# Changing a minibinder against a bacterial MazG domain

The target is the putative catalytic core domain of a bacterial MazG NTP pyrophosphohydrolase. The site is one face of a helix and the loop leading into it, and the binder is a 69-residue minibinder that meets it with two helices.

Target: MNIKQLQKQIHEQNVKAGWWDNPREKGTLLCLIHSEISEAMEGERKDLMDDHLPHRKMAEVELADAVIRILDYAHAFGYDIESAITEKLEYNKHRSDHQRENRAKSGGKQF

Starting binder: SEESEERNIRELEAVIERALRIYRDVMEDPDLDDEDKQEVAAYQLHVIRLAARQLRRFLRRRRARRRRQ

Predicted structure:
């Protein structure tokens, strides 16, 4: 399953579950994504297993929850994440501060 | 709608509550040095600030609606 298919599947599942029965506010949805990243940080810091999928690290599951929210958001608002990723990866190949030689010569971007 | 408004309020309150819990847990962690504490705590405070800004908008709408009732 590619990212485009996954984006559609996630959104359709969430619509069927009633999560989109009423209009959703974008700022609130983005805050919820931040909350998943915060839980991933806690899971990594404490080296916790997930409460609901106890065979997986908590951080792995919380990062998956963040991706699920991102792809649901993207589909709801007409964003194509797979195409955007592909275009950005191609752009990143040509950035001077992303190349290993330039980082070694200067204080190029560190994150 | 009134349902959408109440849902946004509940969700933003949950975001804030979770960020506050993580903030306290980090600041109380004896295994983190002060620099690590400051970085993680600053991130949680930023999340709180974002969520509180959105929450304030919805609470104003709810107060205005209730005054008209």
């Amino acid at each position: 399953m590619n990212i485009k298919q996954l984006q559609k599947q996630i959104h359709e599942q969430n619509v069927k579950a009633g999560w989109w029965d009423n209009p959703r506010e974008k700022g609130t949805l983005l805050c919820l994504i931040h909350s998943e990243i915060s839980e991933a940080m806690e899971g990594e810091r404490k080296d916790l297993m997930d409460d609901h999928l106890p065979h997986r690290k908590m951080a792995e599951v919380e990062l998956a929850d963040a991706v699920i929210r991102i792809l649901d958001y993207a589909h709801a608002f007409g964003y194509d994440i797979e195409s955007a990723i592909t275009e950005k990866l191609e752009y990143n190949k040509h950035r001077s501060d992303h190349q290993r030689e330039n980082r070694a010569k200067s204080g190029g971007k560190q994150f | 709608s009134e349902e959408s408004e109440e849902r946004n309020i509940r969700e933003l309150e949950a975001v804030i509550e979770r960020a506050l819990r993580i903030y306290r847990d980090v600041m109380e962690d004896p295994d983190l040095d002060d620099e690590d504490k400051q970085e993680v705590a600053a991130y949680q405070l930023h999340v709180i600030r974002l969520a509180a800004r959105q929450l304030r908008r919805f609470l104003r709408r709810r107060r205005a609606r209730r005054r008209r009732q």

All structures and binding effects here are computed, and none has been measured. Each mutant is made from, and compared with, the working design, meaning the best one so far.

1. If we introduce V15Y+D25A, the prediction is looser binding. In the starting binder, V15 rests against target C31 and L32, and D25 forms a salt bridge with target K46. The mutant has no reliable pose. Tyrosine may be too bulky here, but the two changes cannot be separated, and both are dropped.

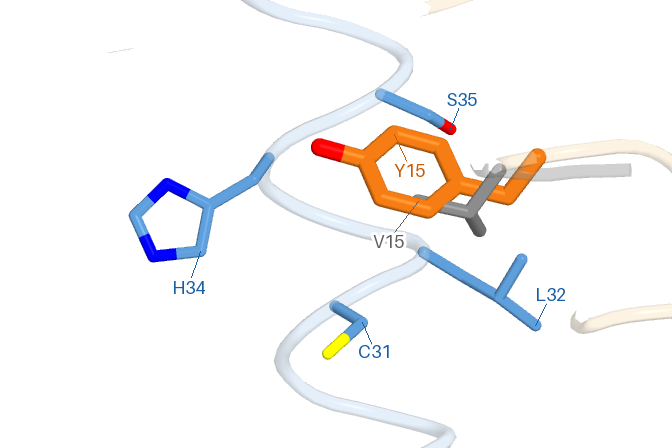
V15Y beside target C31, L32, H34 and S35, with the old side chain in gray, the new one in orange and target residues in blue. In every panel, a dashed line is a polar contact in that particular model; only those that persist from model to model count as bonds in the text.

2. Introduced into the binder, S1T leaves predicted affinity about the same. S1, at the tip of the chain, only grazes target N22, and threonine makes no lasting contact. The working design keeps serine.

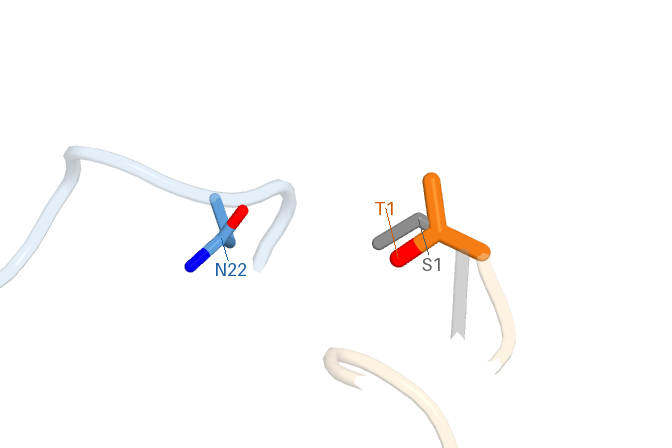
S1T near target N22.

3. Compared with the working design, V40M produces tighter predicted binding. Valine, on the binder's second helix, touches target M41, and the longer methionine reaches R45 as well. That added nonpolar contact plausibly outweighs binder Y43 losing touch with M41. This becomes the working design.

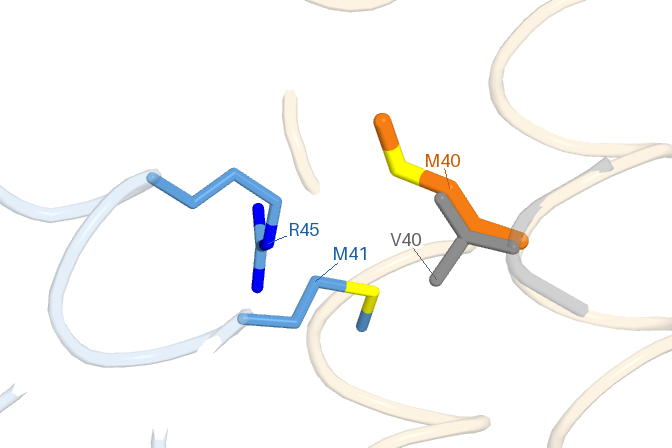
V40M with target M41 and R45.

4. S4T+R18L is likely on par with the working design in modelled binding. Binder position 4 loses its hydrogen bond to the backbone of target P23. Position 18 trades a hydrogen bond to target S35 for packing against S35 and E39, and binder R21 loses its salt bridge to E39. The packing may offset these losses. Neither change is kept.

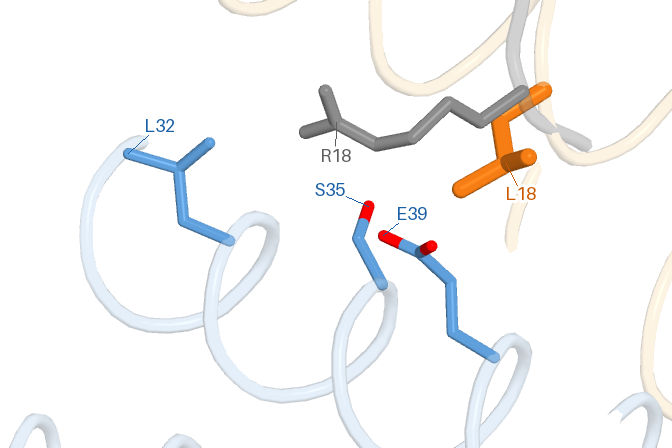
R18L with target L32, S35 and E39.

5. Think of R7W+M40V as a predicted downgrade to binding. Binder R7 had hydrogen-bonded to the backbone of target W19 and leaned on W19 and R24, but the mutant cannot be placed with confidence. Undoing the earlier gain at position 40 probably contributes, so tryptophan's share is unknown. Both are discarded.

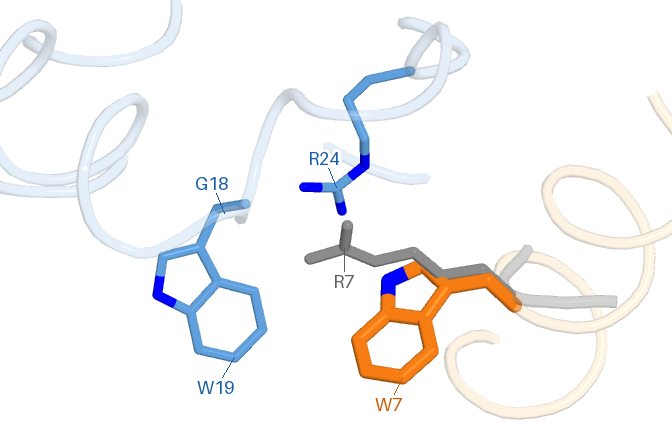
R7W with target G18, W19 and R24.

6. N8A+D25G seems to enhance predicted affinity. On the binder's first helix, alanine gives up a hydrogen bond to target T28. Glycine loses the salt bridge to target K46, but removes a negative charge beside E42, and its backbone hydrogen-bonds to R45. Binder V15 shifts from target C31 to S35, and Y43 gains contact with I37. Less repulsion and a closer fit could explain the result, though neither change is tested alone. Both join the working design.

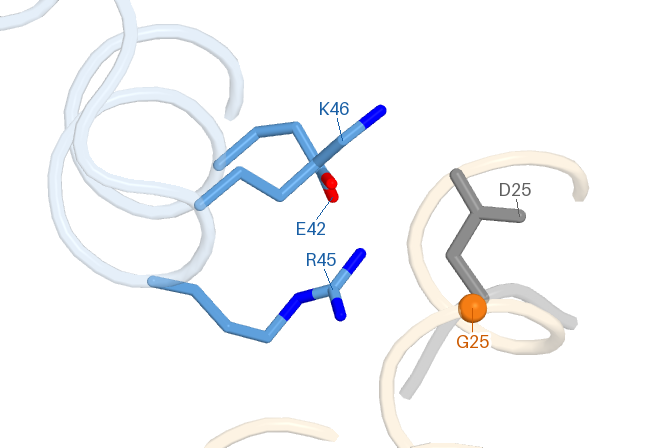
D25G with target E42, R45 and K46.

7. With I22V+F58E, we can expect looser binding. Binder I22 lies across target S38, E39 and E42, and the shorter valine misses E39. On the second helix, glutamate replaces a ring resting on target E25 with a like charge, which probably repels it. Binder R18 also loses its hydrogen bond to S35. We keep neither change.

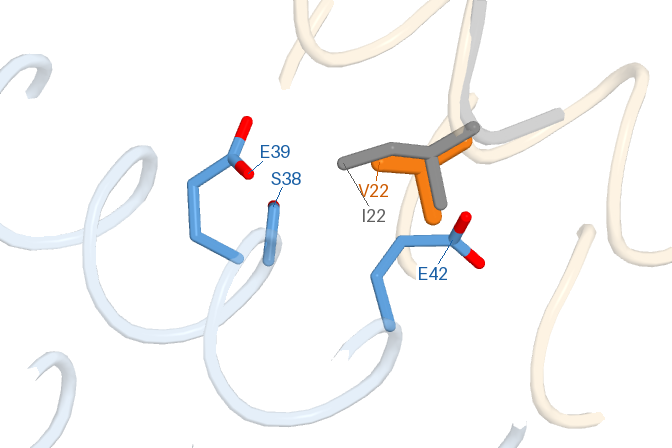
I22V with target S38, E39 and E42.

8. Introducing I22D+L50M compromises predicted affinity. Aspartate puts a negative charge next to target E39 and E42, a likely penalty even though binder R18 gains salt bridges to E36 and E39. Methionine adds target C31 to leucine's contact with H34, while binder V47 loses H34. The pair is set aside.

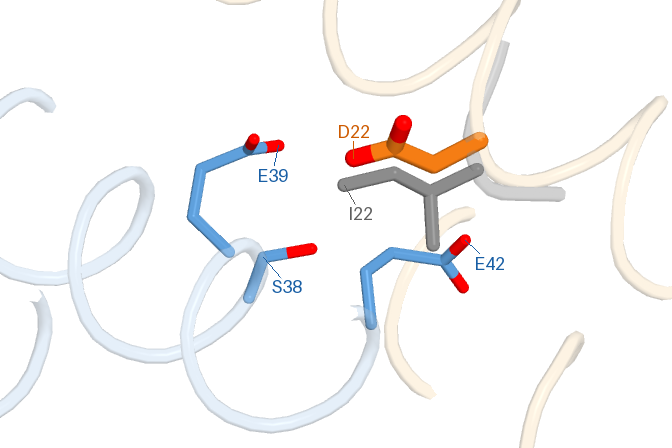
I22D with target S38, E39 and E42.

9. Against the working design, I22L produces looser predicted binding. Leucine still touches target S38 and E42 but no longer E39. Since it is the same size as isoleucine and just as nonpolar, the position of the branch appears to matter. I22 stays.

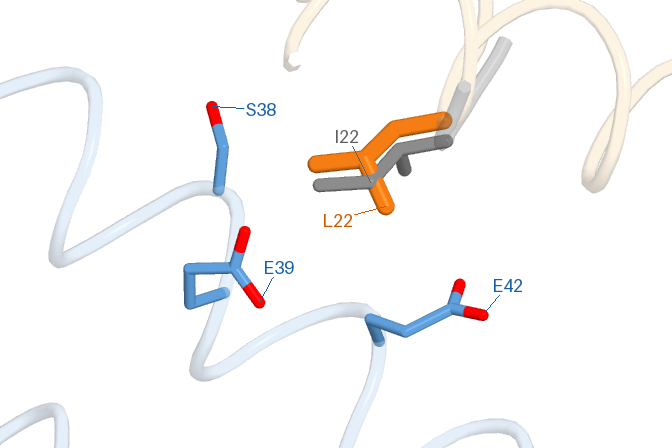
I22L with target S38, E39 and E42.

10. E3A is predicted to bind about as well as the working design. Glutamate and alanine alike only brush target N22, so this charge near the start of the binder seems to contribute little. The change is not adopted.

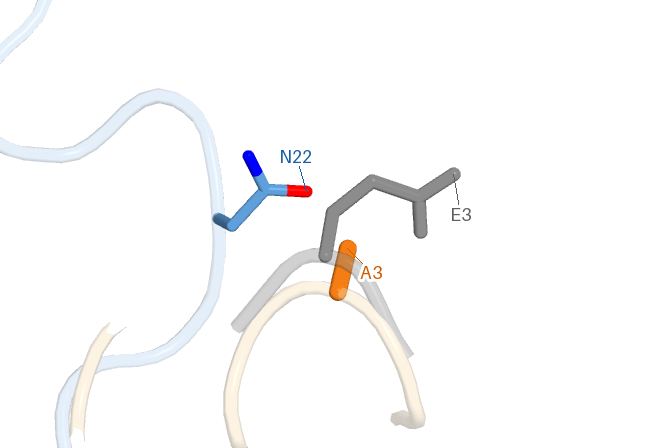
E3A near target N22.

11. Think of S4D+R21K as a step down in computed binding. Aspartate sits against target N22, but it cannot donate serine's hydrogen bond to the P23 backbone. The shorter lysine does not hold arginine's salt bridge to target E39. Mutant 4 lost both links without a net cost, so they may not be the whole explanation. Neither change is kept.

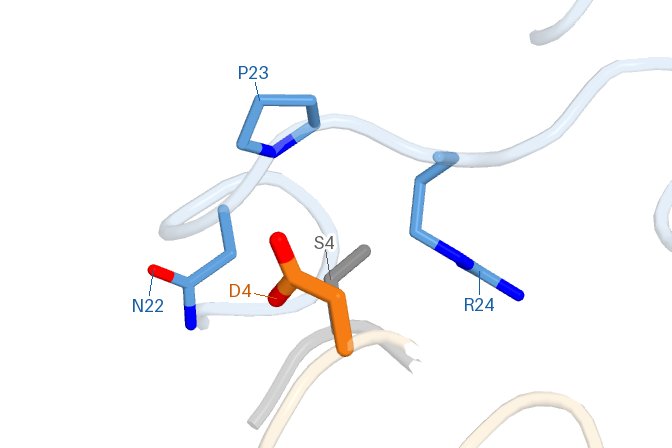
S4D with target N22, P23 and R24.

12. I22M seems to diminish predicted affinity. Methionine touches the same target residues as isoleucine, S38, E39 and E42, while the salt bridge to E39 passes from binder R21 to R18. These contacts do not explain the drop, though a more flexible chain may cost more to hold in place. Isoleucine remains.

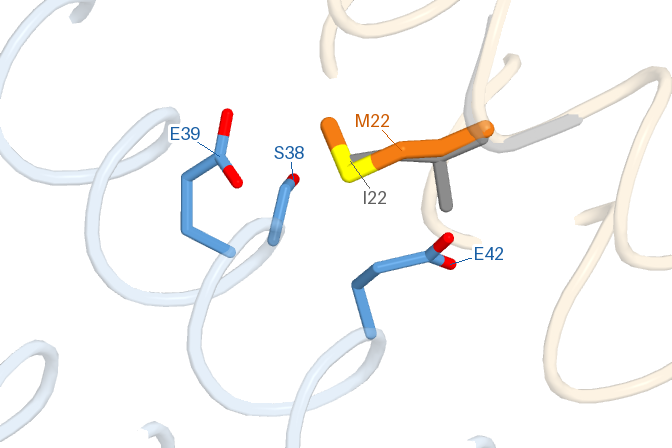
I22M with target S38, E39 and E42.

13. If we introduce R18Q+Q54M, modelled binding loosens. The new glutamine hydrogen-bonds to target S35 and E39 but carries no charge. Methionine stays against target G27 and gives up a hydrogen bond to E25. Binder I22 and Y43 also lose touch with target E39 and I37, respectively. The cost could come from either change, and both are dropped.

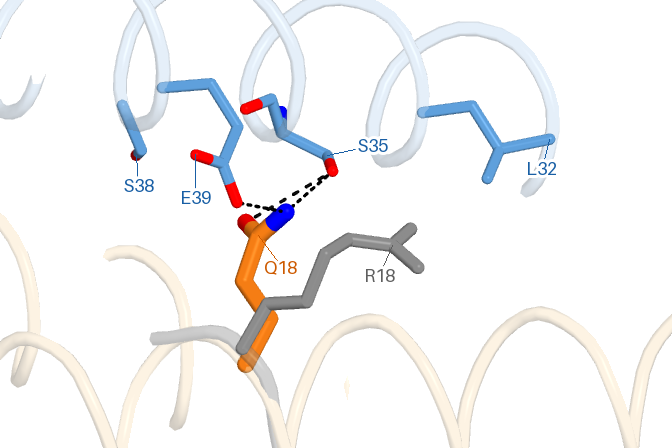
R18Q with target L32, S35, S38 and E39.

14. Introduced together, R7Q+F58H conserves predicted affinity. Glutamine loses arginine's hydrogen bond to the target W19 backbone, but also removes a positive charge near target R24, and the effects may cancel. Histidine rests on target E25 as phenylalanine did. The working design is unchanged.

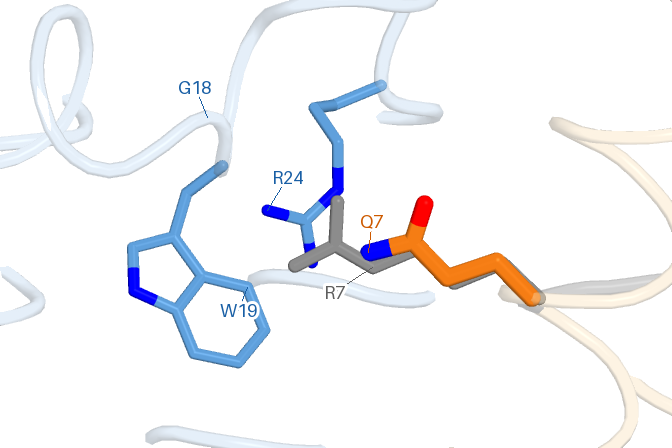
R7Q with target G18, W19 and R24.

15. Relative to the working design, E3L+I22P produces far looser predicted binding. No dependable pose emerges. Binder position 3 hardly meets the target and tolerated alanine, so suspicion falls on proline, which would likely kink the first helix where it lies over target S38, E39 and E42. Both changes are discarded.

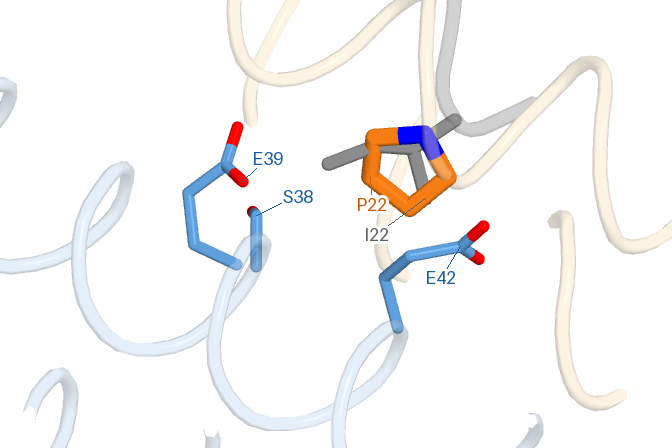
I22P with target S38, E39 and E42.

16. R18K+F58N is predicted to be a far better binder than the working design. Lysine exchanges a hydrogen bond to target S35 for a salt bridge to E39. Asparagine hydrogen-bonds to target E25, where the ring had only rested. Binder Q54 loses its bond to E25, but R61 gains a salt bridge there, and Y43 settles against target H34. Better partners for these glutamates probably explain the gain, though the credit cannot be divided. Both changes are carried forward.

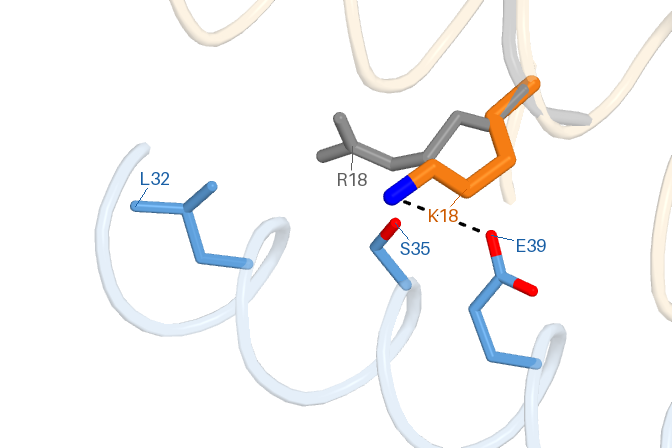
R18K with target L32, S35 and E39.

17. Think of E3A, now in this new background, as neutral for predicted binding. Either side chain again just skims target N22. The backbone hydrogen bond from binder G25 to target R45 disappears without a clear cost. The working design keeps E3.

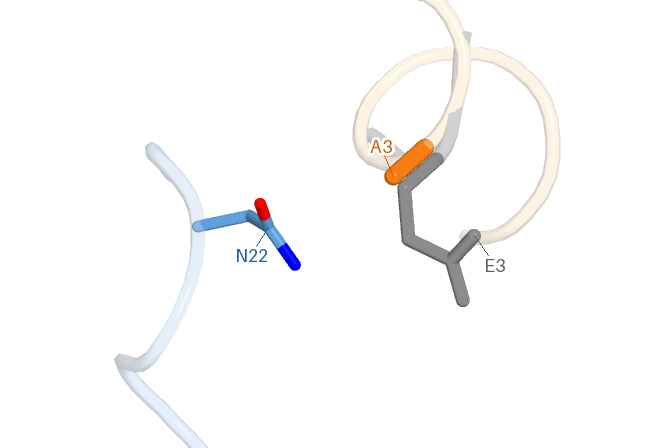
E3A beside target N22.

The best design overall is mutant 16, which carries N8A+R18K+D25G+V40M+F58N. It is predicted to bind far better than the starting binder, with a confidently modelled interface.

Final binder: SEESEERAIRELEAVIEKALRIYRGVMEDPDLDDEDKQEMAAYQLHVIRLAARQLRRNLRRRRARRRRQ

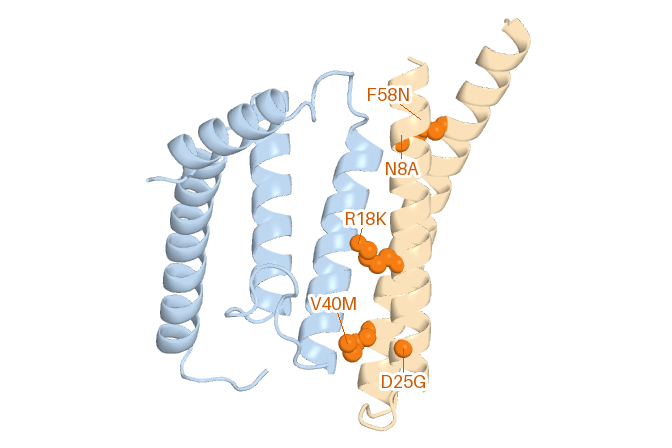
The final complex, with the target in pale blue, the binder in pale orange and side chains that differ from the start as orange spheres.

So what does this target want? The predictions favor positive charges and hydrogen-bond donors facing its glutamates: binder K18 opposite E39, and N58 and R61 opposite E25. Along the target helix, they favor isoleucine at binder position 22, ahead of leucine or methionine, and methionine over valine at 40, against target M41. Glycine at 25 does well when paired with alanine at 8.

Other binder residues support the modelled interface without having been tested individually. Nonpolar L12, V15 and V47, along with aromatic Y43, cover the target helix from T28 to M41. Q44 hydrogen-bonds to target S38, while E11 and D29 pair with target R24 and R45. Positions 1 and 3 seem to matter little.

The predictions argue against proline at binder position 22, acidic side chains at 22 or 58, and large aromatic rings at 7 or 15. Each appeared only alongside another change, so these cautions rest partly on chemistry.